Student: What is the target, and where does the nanobody sit on it?

Target: STPAPAAPAARPADGPVIAAPLVGTYYATPAPDQPPFVAVGDTVKKGQTVCLIEAMKMMSEVPAPCDCVIEEVLKASGELVAFEEPLFRYRAV

Starting nanobody: EVQLQASGGGLVQAGGSLRLSCAASGSIKYIFERAWYRQSPGKERELVAKSFFGEITYADSVKGRFTISNDAAKNTVDLQMNSLKPEDTAVYYCNANLILSSSPGGQSVDVWGQGTQVTVSS

A model of the two together, with the target as the first chain:
Amino acid sequence: STPAPAAPAARPADGPVIAAPLVGTYYATPAPDQPPFVAVGDTVKKGQTVCLIEAMKMMSEVPAPCDCVIEEVLKASGELVAFEEPLFRYRAV
Amino acid sequence: EVQLQASGGGLVQAGGSLRLSCAASGSIKYIFERAWYRQSPGKERELVAKSFFGEITYADSVKGRFTISNDAAKNTVDLQMNSLKPEDTAVYYCNANLILSSSPGGQSVDVWGQGTQVTVSS
């Protein structure tokens, strides 16, 4: 019944995340002179590419799992990511 | 399908310059890596210059003399070769890693062009 203040430090996963489907290197853009696939606040459709992951000299597109709004981008281009590592926080629409 | 077309090779005297160009054609969604390699007779193919998501790498033997540039809107990559030496004589190959417009799932492919001969005479 008491509205508590936000407790951001206690929420390691603030809602659903888009997770890496494979181990590899994260890239936010489709090419070095192109804008990122998504930014904070963007609405994306289910299946829309949100980033690339490079593994074993092969790039794979990562699709959005649903129609959603991107609330946080958790990785930067060039970072290594593990299987199921969170890449984006989102809010379903 | 996707083809890479290399051009600009030829015969040049030592100290001269050449500009190689590599044009990509086909149904390409993205090109994220572009490279030039060369192979001299009796040697293994070696990397000359590479652009990968904006990071440029040159072989030590060409640093300061060669410059890679690209134009993603035109799907071309050029190699400006200055202060050429007889040791630069080789067949030069362009290479790209890209995602095809038609690929389900968006997996990348590695594509190679035909070689173009560069000969530097003394």

Tutor: It is the biotin carboxyl carrier protein of acetyl-CoA carboxylase from an uncultured Oscillibacter species. The site spans strand residues, including Y27 and M58 to E61, and loop residues such as T29 to P32. All structures and outcomes here come from computation, not experiment. Numbering is sequential along each chain.

Student: What does G106R in the binder's CDR3 do?

Tutor: It is predicted to bind more tightly and becomes the current lead. Glycine only grazes the target, whereas arginine lies against target E61 and P63 and hydrogen-bonds to the G47 backbone. Its own backbone also pairs with that of E61.

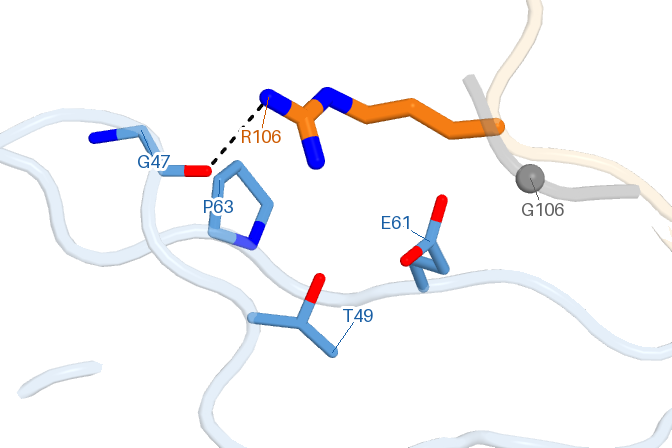
G106R near target G47, T49, E61 and P63, with the old side chain gray, the new orange and the target blue. Each close-up shows one of several predicted models, with close polar atoms joined by dashes; the discussion ignores those that don't recur across predictions.

Student: And F52H+Q107A?

Tutor: Expect a weaker binder. In CDR2, residue 52 trades packing against target M59 for a hydrogen bond to E54, while residue 107 still touches target M58. Either mutation could be responsible.

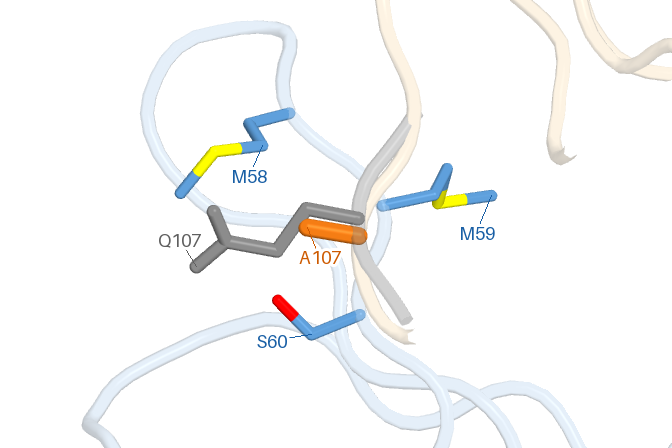
Q107A beside target M58, M59 and S60.

Student: What about Y30L+R106L?

Tutor: This variant is predicted to bind far more weakly, with no reliable placement. It removes both the CDR1 ring resting on target P30 and F37 and the arginine reaching G47, so their effects cannot be separated.

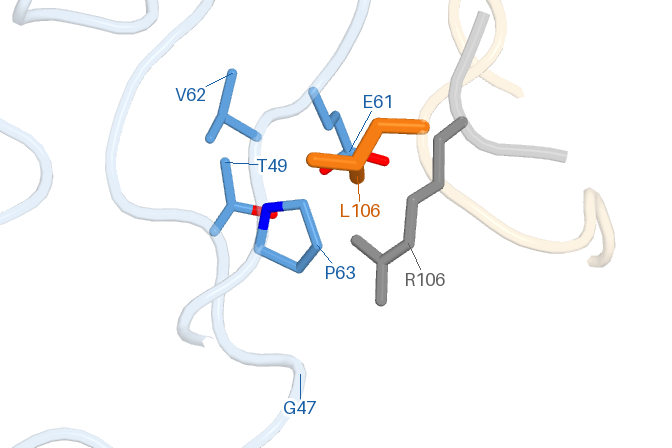
R106L, overlaid on the earlier pose, near target G47, E61 and P63.

Student: How does S108I fare?

Tutor: It is expected to be a much weaker binder. The serine nestles against target M59, pairing backbones and adding a further hydrogen bond to that backbone. Isoleucine's bulk and missing hydroxyl may disrupt this, though its placement is uncertain.

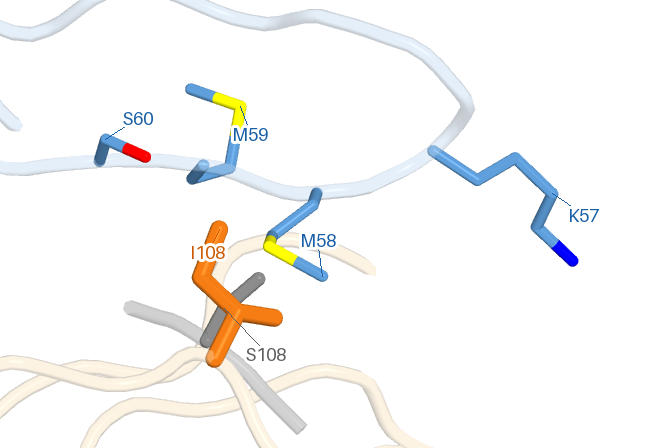
S108I, overlaid on the earlier pose, beside target K57 to S60.

Student: And F52T+D110T?

Tutor: The pair is predicted to bind far more weakly. In the current lead, F52 touches target M59 and D110 has no lasting contact. Losing the ring is a plausible cause, but it is not isolated, and no trustworthy complex emerges.

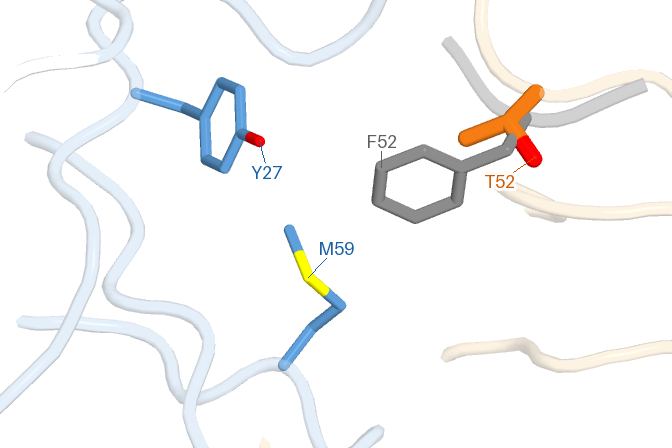
F52T, overlaid on the earlier pose, near target Y27 and M59.

Student: What happens with F53R in CDR2?

Tutor: It is expected to be a stronger binder and joins G106R in the current lead. Arginine gives up target M59 but still lies along Y27, A31 and P32, adding hydrogen bonds to T29 and the backbones of T29 and P30. A long side chain with a polar tip seems to suit this loop's available backbone oxygens.

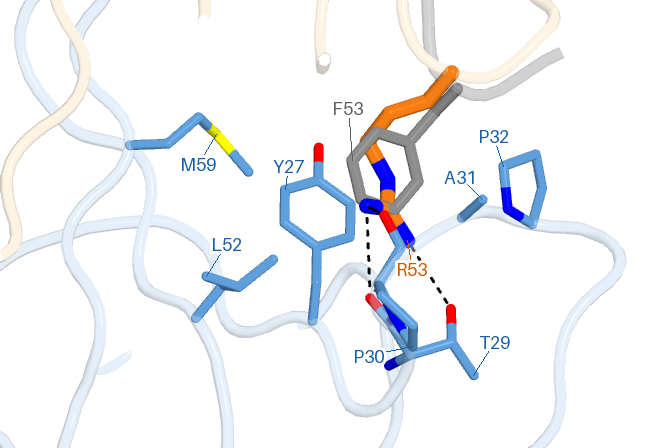
F53R among target Y27, T29 to P32 and M59.

Student: And K29M in CDR1?

Tutor: That is predicted to bind much more weakly. The salt bridge to target E61 disappears, and methionine meets M59 instead, suggesting that the binder shifts.

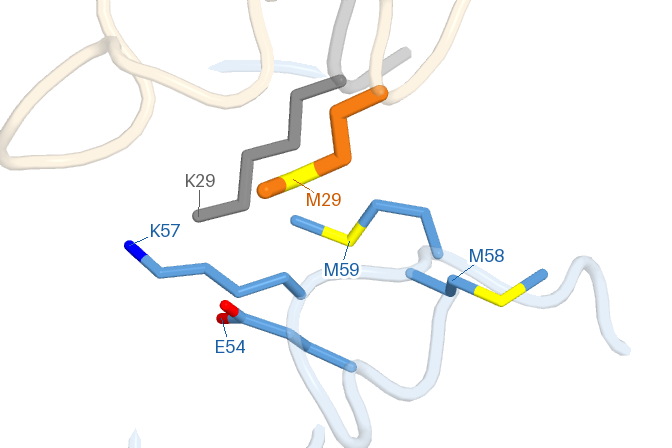
K29M near target E54 and K57 to M59, with the old binder overlaid on the new pose.

Student: What does I99Y in CDR3 do?

Tutor: A much weaker binder is expected. Tyrosine still touches target E61, but binder K29 and Y30 stop packing against it. The large ring may crowd its neighbours.

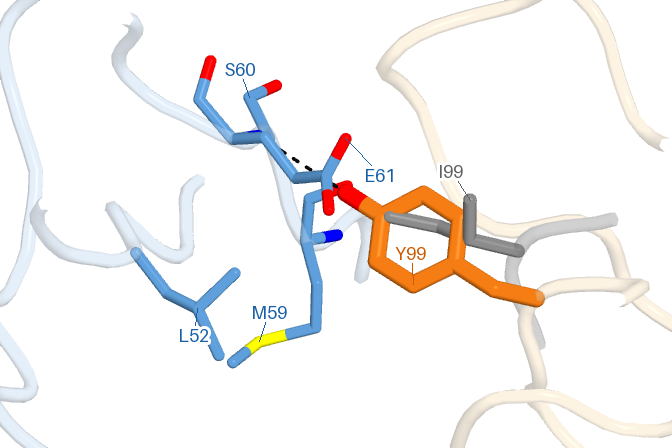
I99Y near target L52 and M59 to E61.

Student: And N97L?

Tutor: Predicted binding is about the same, so the current lead stays. Either residue only brushes target K57 and M59, and binder K29 loses its packing against E61 without evident cost.

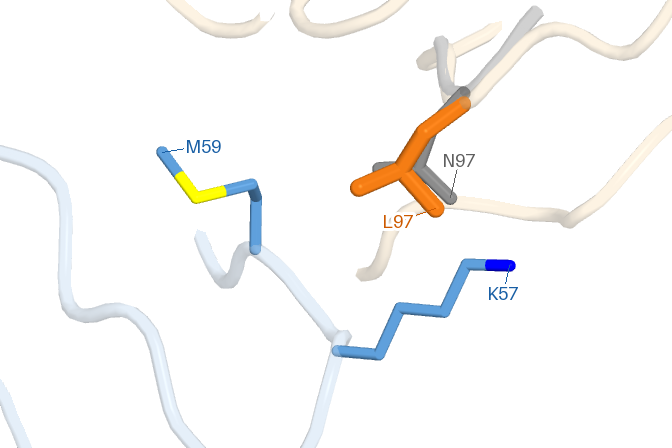
N97L beside target K57 and M59.

Student: How about F52H+R53F?

Tutor: This variant is predicted to bind more weakly. H52 hydrogen-bonds to target E54 but leaves M59, while F53 lacks the bonds to target T29 and P30. Undoing F53R could be explanation enough.

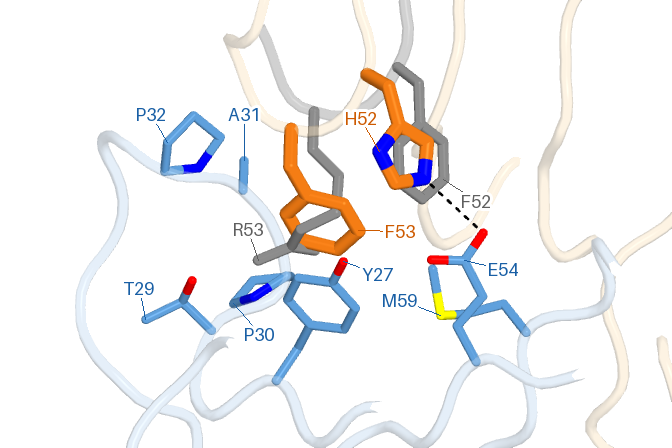
F52H+R53F near target Y27, T29 to P32, E54 and M59.

Student: And S101R+R106G?

Tutor: Expected binding hardly changes, and neither mutation is kept. G106 retains the backbone pairing with target E61 but loses arginine's other contacts, which by now include an E61 salt bridge. R101 finds no steady partner, so the contacts do not explain why this loss is tolerated.

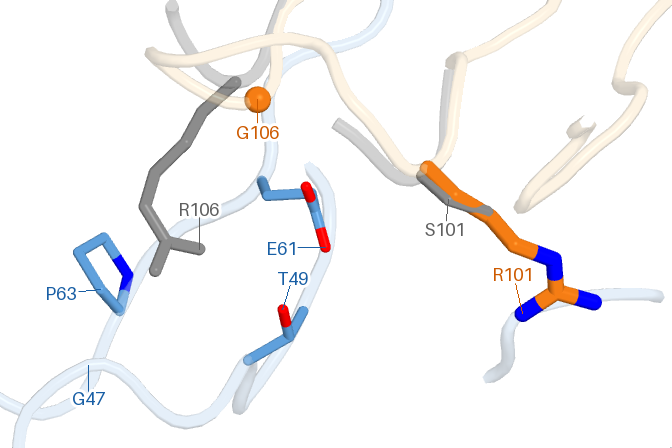
S101R+R106G with target G47, T49, E61 and P63.

Student: What about S108N?

Tutor: It is predicted to bind far more weakly and cannot be placed reliably. Asparagine can form hydrogen bonds, so polarity alone seems insufficient beside the target M59 backbone.

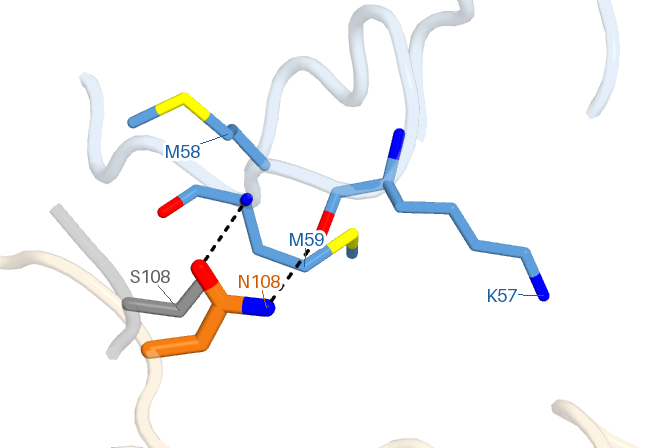
S108N beside target K57, M58 and M59.

Student: And S108T?

Tutor: Again a much weaker binder is expected, with no dependable pose. Threonine keeps a hydroxyl but adds a methyl group. Taken with isoleucine and asparagine, this suggests little room beyond serine's size against target M59.

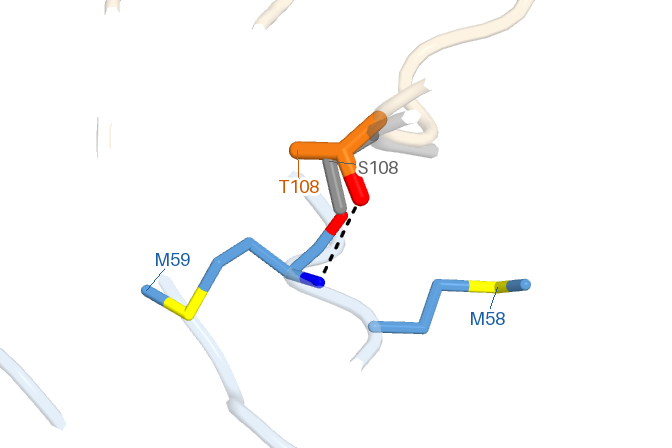
S108T beside target M58 and M59.

Student: How does Y30H fare?

Tutor: It is predicted to bind more weakly. Histidine keeps target P30 but loses F37 and E61. Its smaller, more polar ring probably covers this largely hydrophobic patch less well.

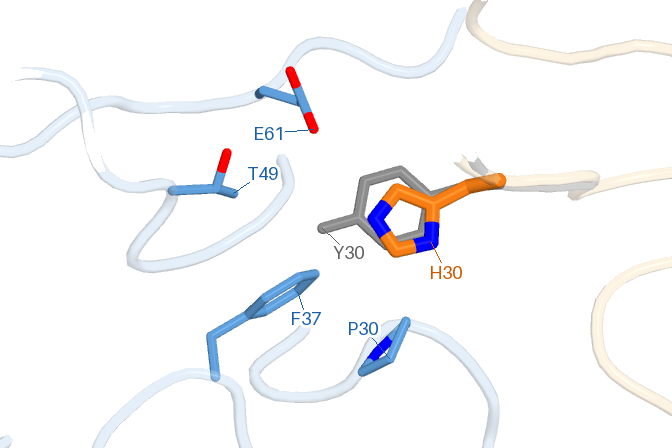
Y30H near target P30, F37, T49 and E61.

Student: And R106I?

Tutor: Expect a weaker binder. Isoleucine keeps the backbone pairing and packing with target E61 but loses the salt bridge, G47 and P63. Binder K29 and Y30 also stop packing against E61. Since glycine is tolerated alongside S101R, the branched shape may matter as well as the lost charge.

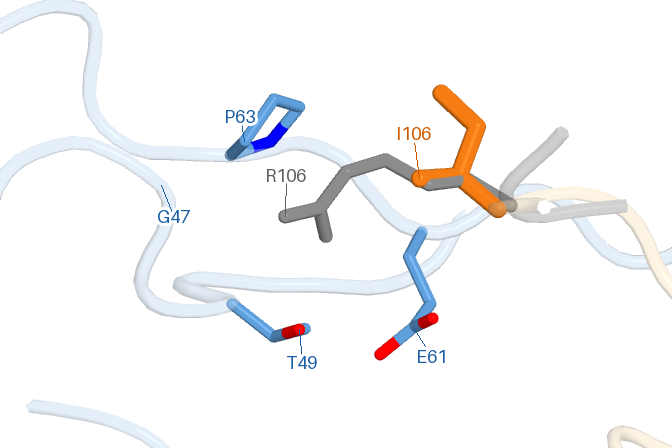
R106I near target G47, T49, E61 and P63.

Student: What does Y30F do?

Tutor: It is predicted to bind about equally well, and the current lead keeps tyrosine. Phenylalanine covers the same target P30, F37 and E61, so the ring appears to matter more than the hydroxyl.

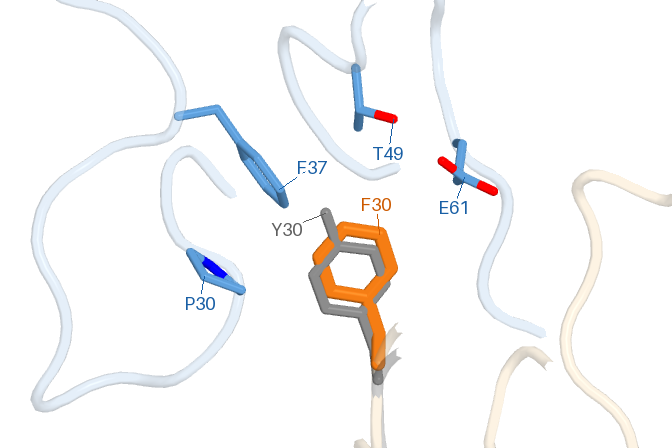
Y30F near target P30, F37, T49 and E61.

Student: And F32Y+R53F?

Tutor: Together they are expected to give a far weaker binder. Y32 gains a hydrogen bond to the target M59 backbone but loses L52, and F53 forfeits the loop hydrogen bonds. The drop exceeds the earlier gain from F53R, hinting that a hydroxyl at 32 adds its own cost.

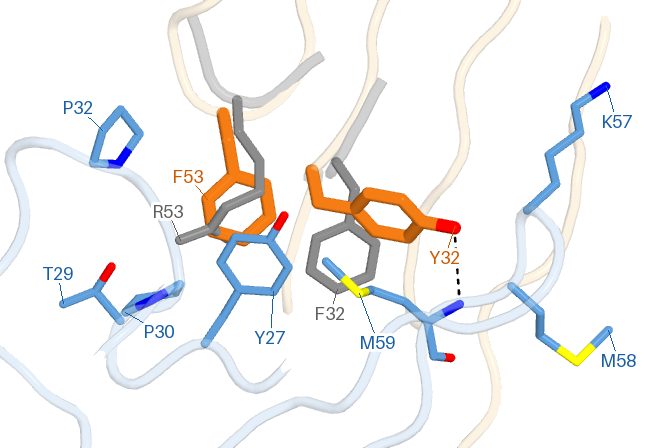
F32Y+R53F near target Y27, T29, P30, P32 and M59.

Student: What about R34M+I99M?

Tutor: This variant is predicted to bind more tightly and becomes the current lead. Residue 34 has no steady target contact before or after, and M99 touches target E61 as isoleucine does. Flexible methionine may fit where tyrosine crowds, but the contacts do not explain the gain, and neither mutation can take sole credit.

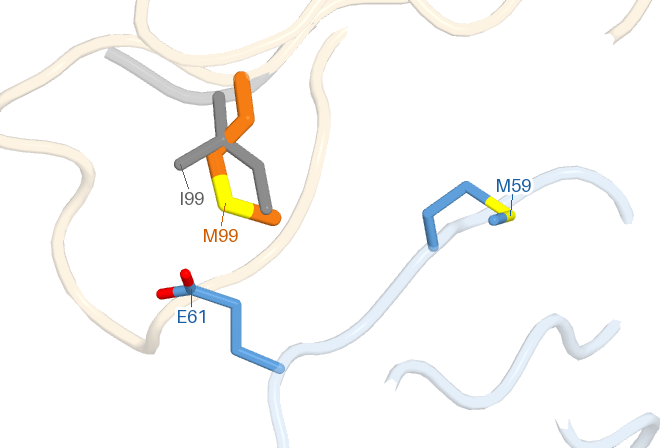
I99M beside target M59 and E61.

Student: And K29D?

Tutor: It is predicted to bind more weakly. Aspartate loses the salt bridge to target E61 and finds no replacement. Together with K29M, this suggests that a positive charge belongs here.

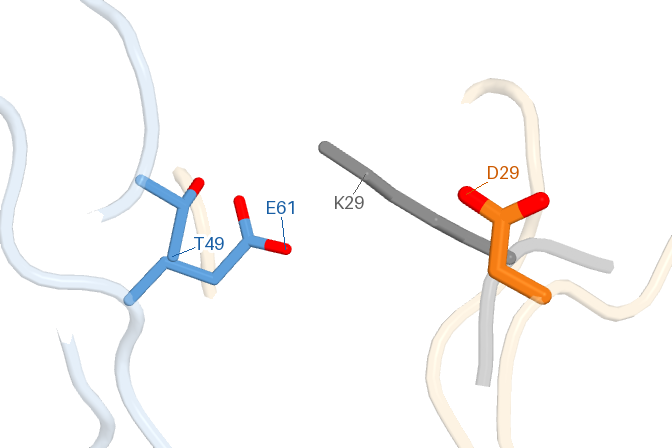
K29D near target T49 and E61.

Student: Which design comes out best?

Tutor: The one carrying R34M+F53R+I99M+G106R. It is expected to be a much stronger binder than the start, with moderate confidence in its modelled interface.

Final nanobody: EVQLQASGGGLVQAGGSLRLSCAASGSIKYIFEMAWYRQSPGKERELVAKSFRGEITYADSVKGRFTISNDAAKNTVDLQMNSLKPEDTAVYYCNANLMLSSSPGRQSVDVWGQGTQVTVSS

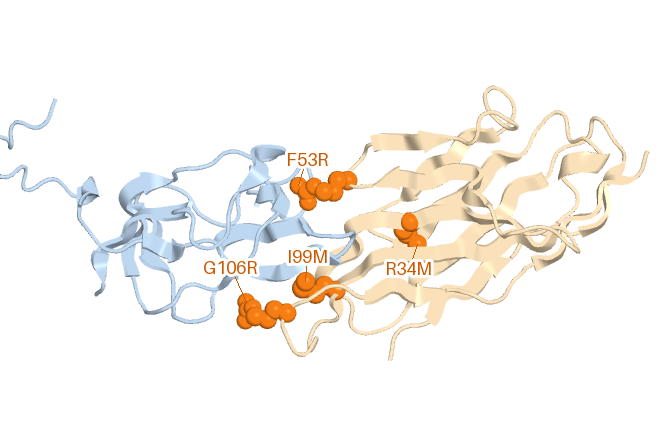
The final complex, with the target pale blue, the binder pale orange and the mutated side chains as orange spheres.

Student: So what does this target want from a binder?

Tutor: The predictions favor a CDR3 that pairs backbones with target M59 and E61, using a small serine at 108 and preferably arginine at 106. They also favor lysine at binder position 29 opposite E61, and arginine at 53 to hydrogen-bond with the target's T29 and P30.

For packing, they favor tyrosine or phenylalanine at 30 over target P30 and F37. Phenylalanines at 32 and 52 around target M59, and methionines at 34 and 99, also look favorable, though that evidence comes from paired mutations. They argue against enlarging 108, removing the positive charge at 29, or placing histidine at 30, tyrosine at 99 or isoleucine at 106.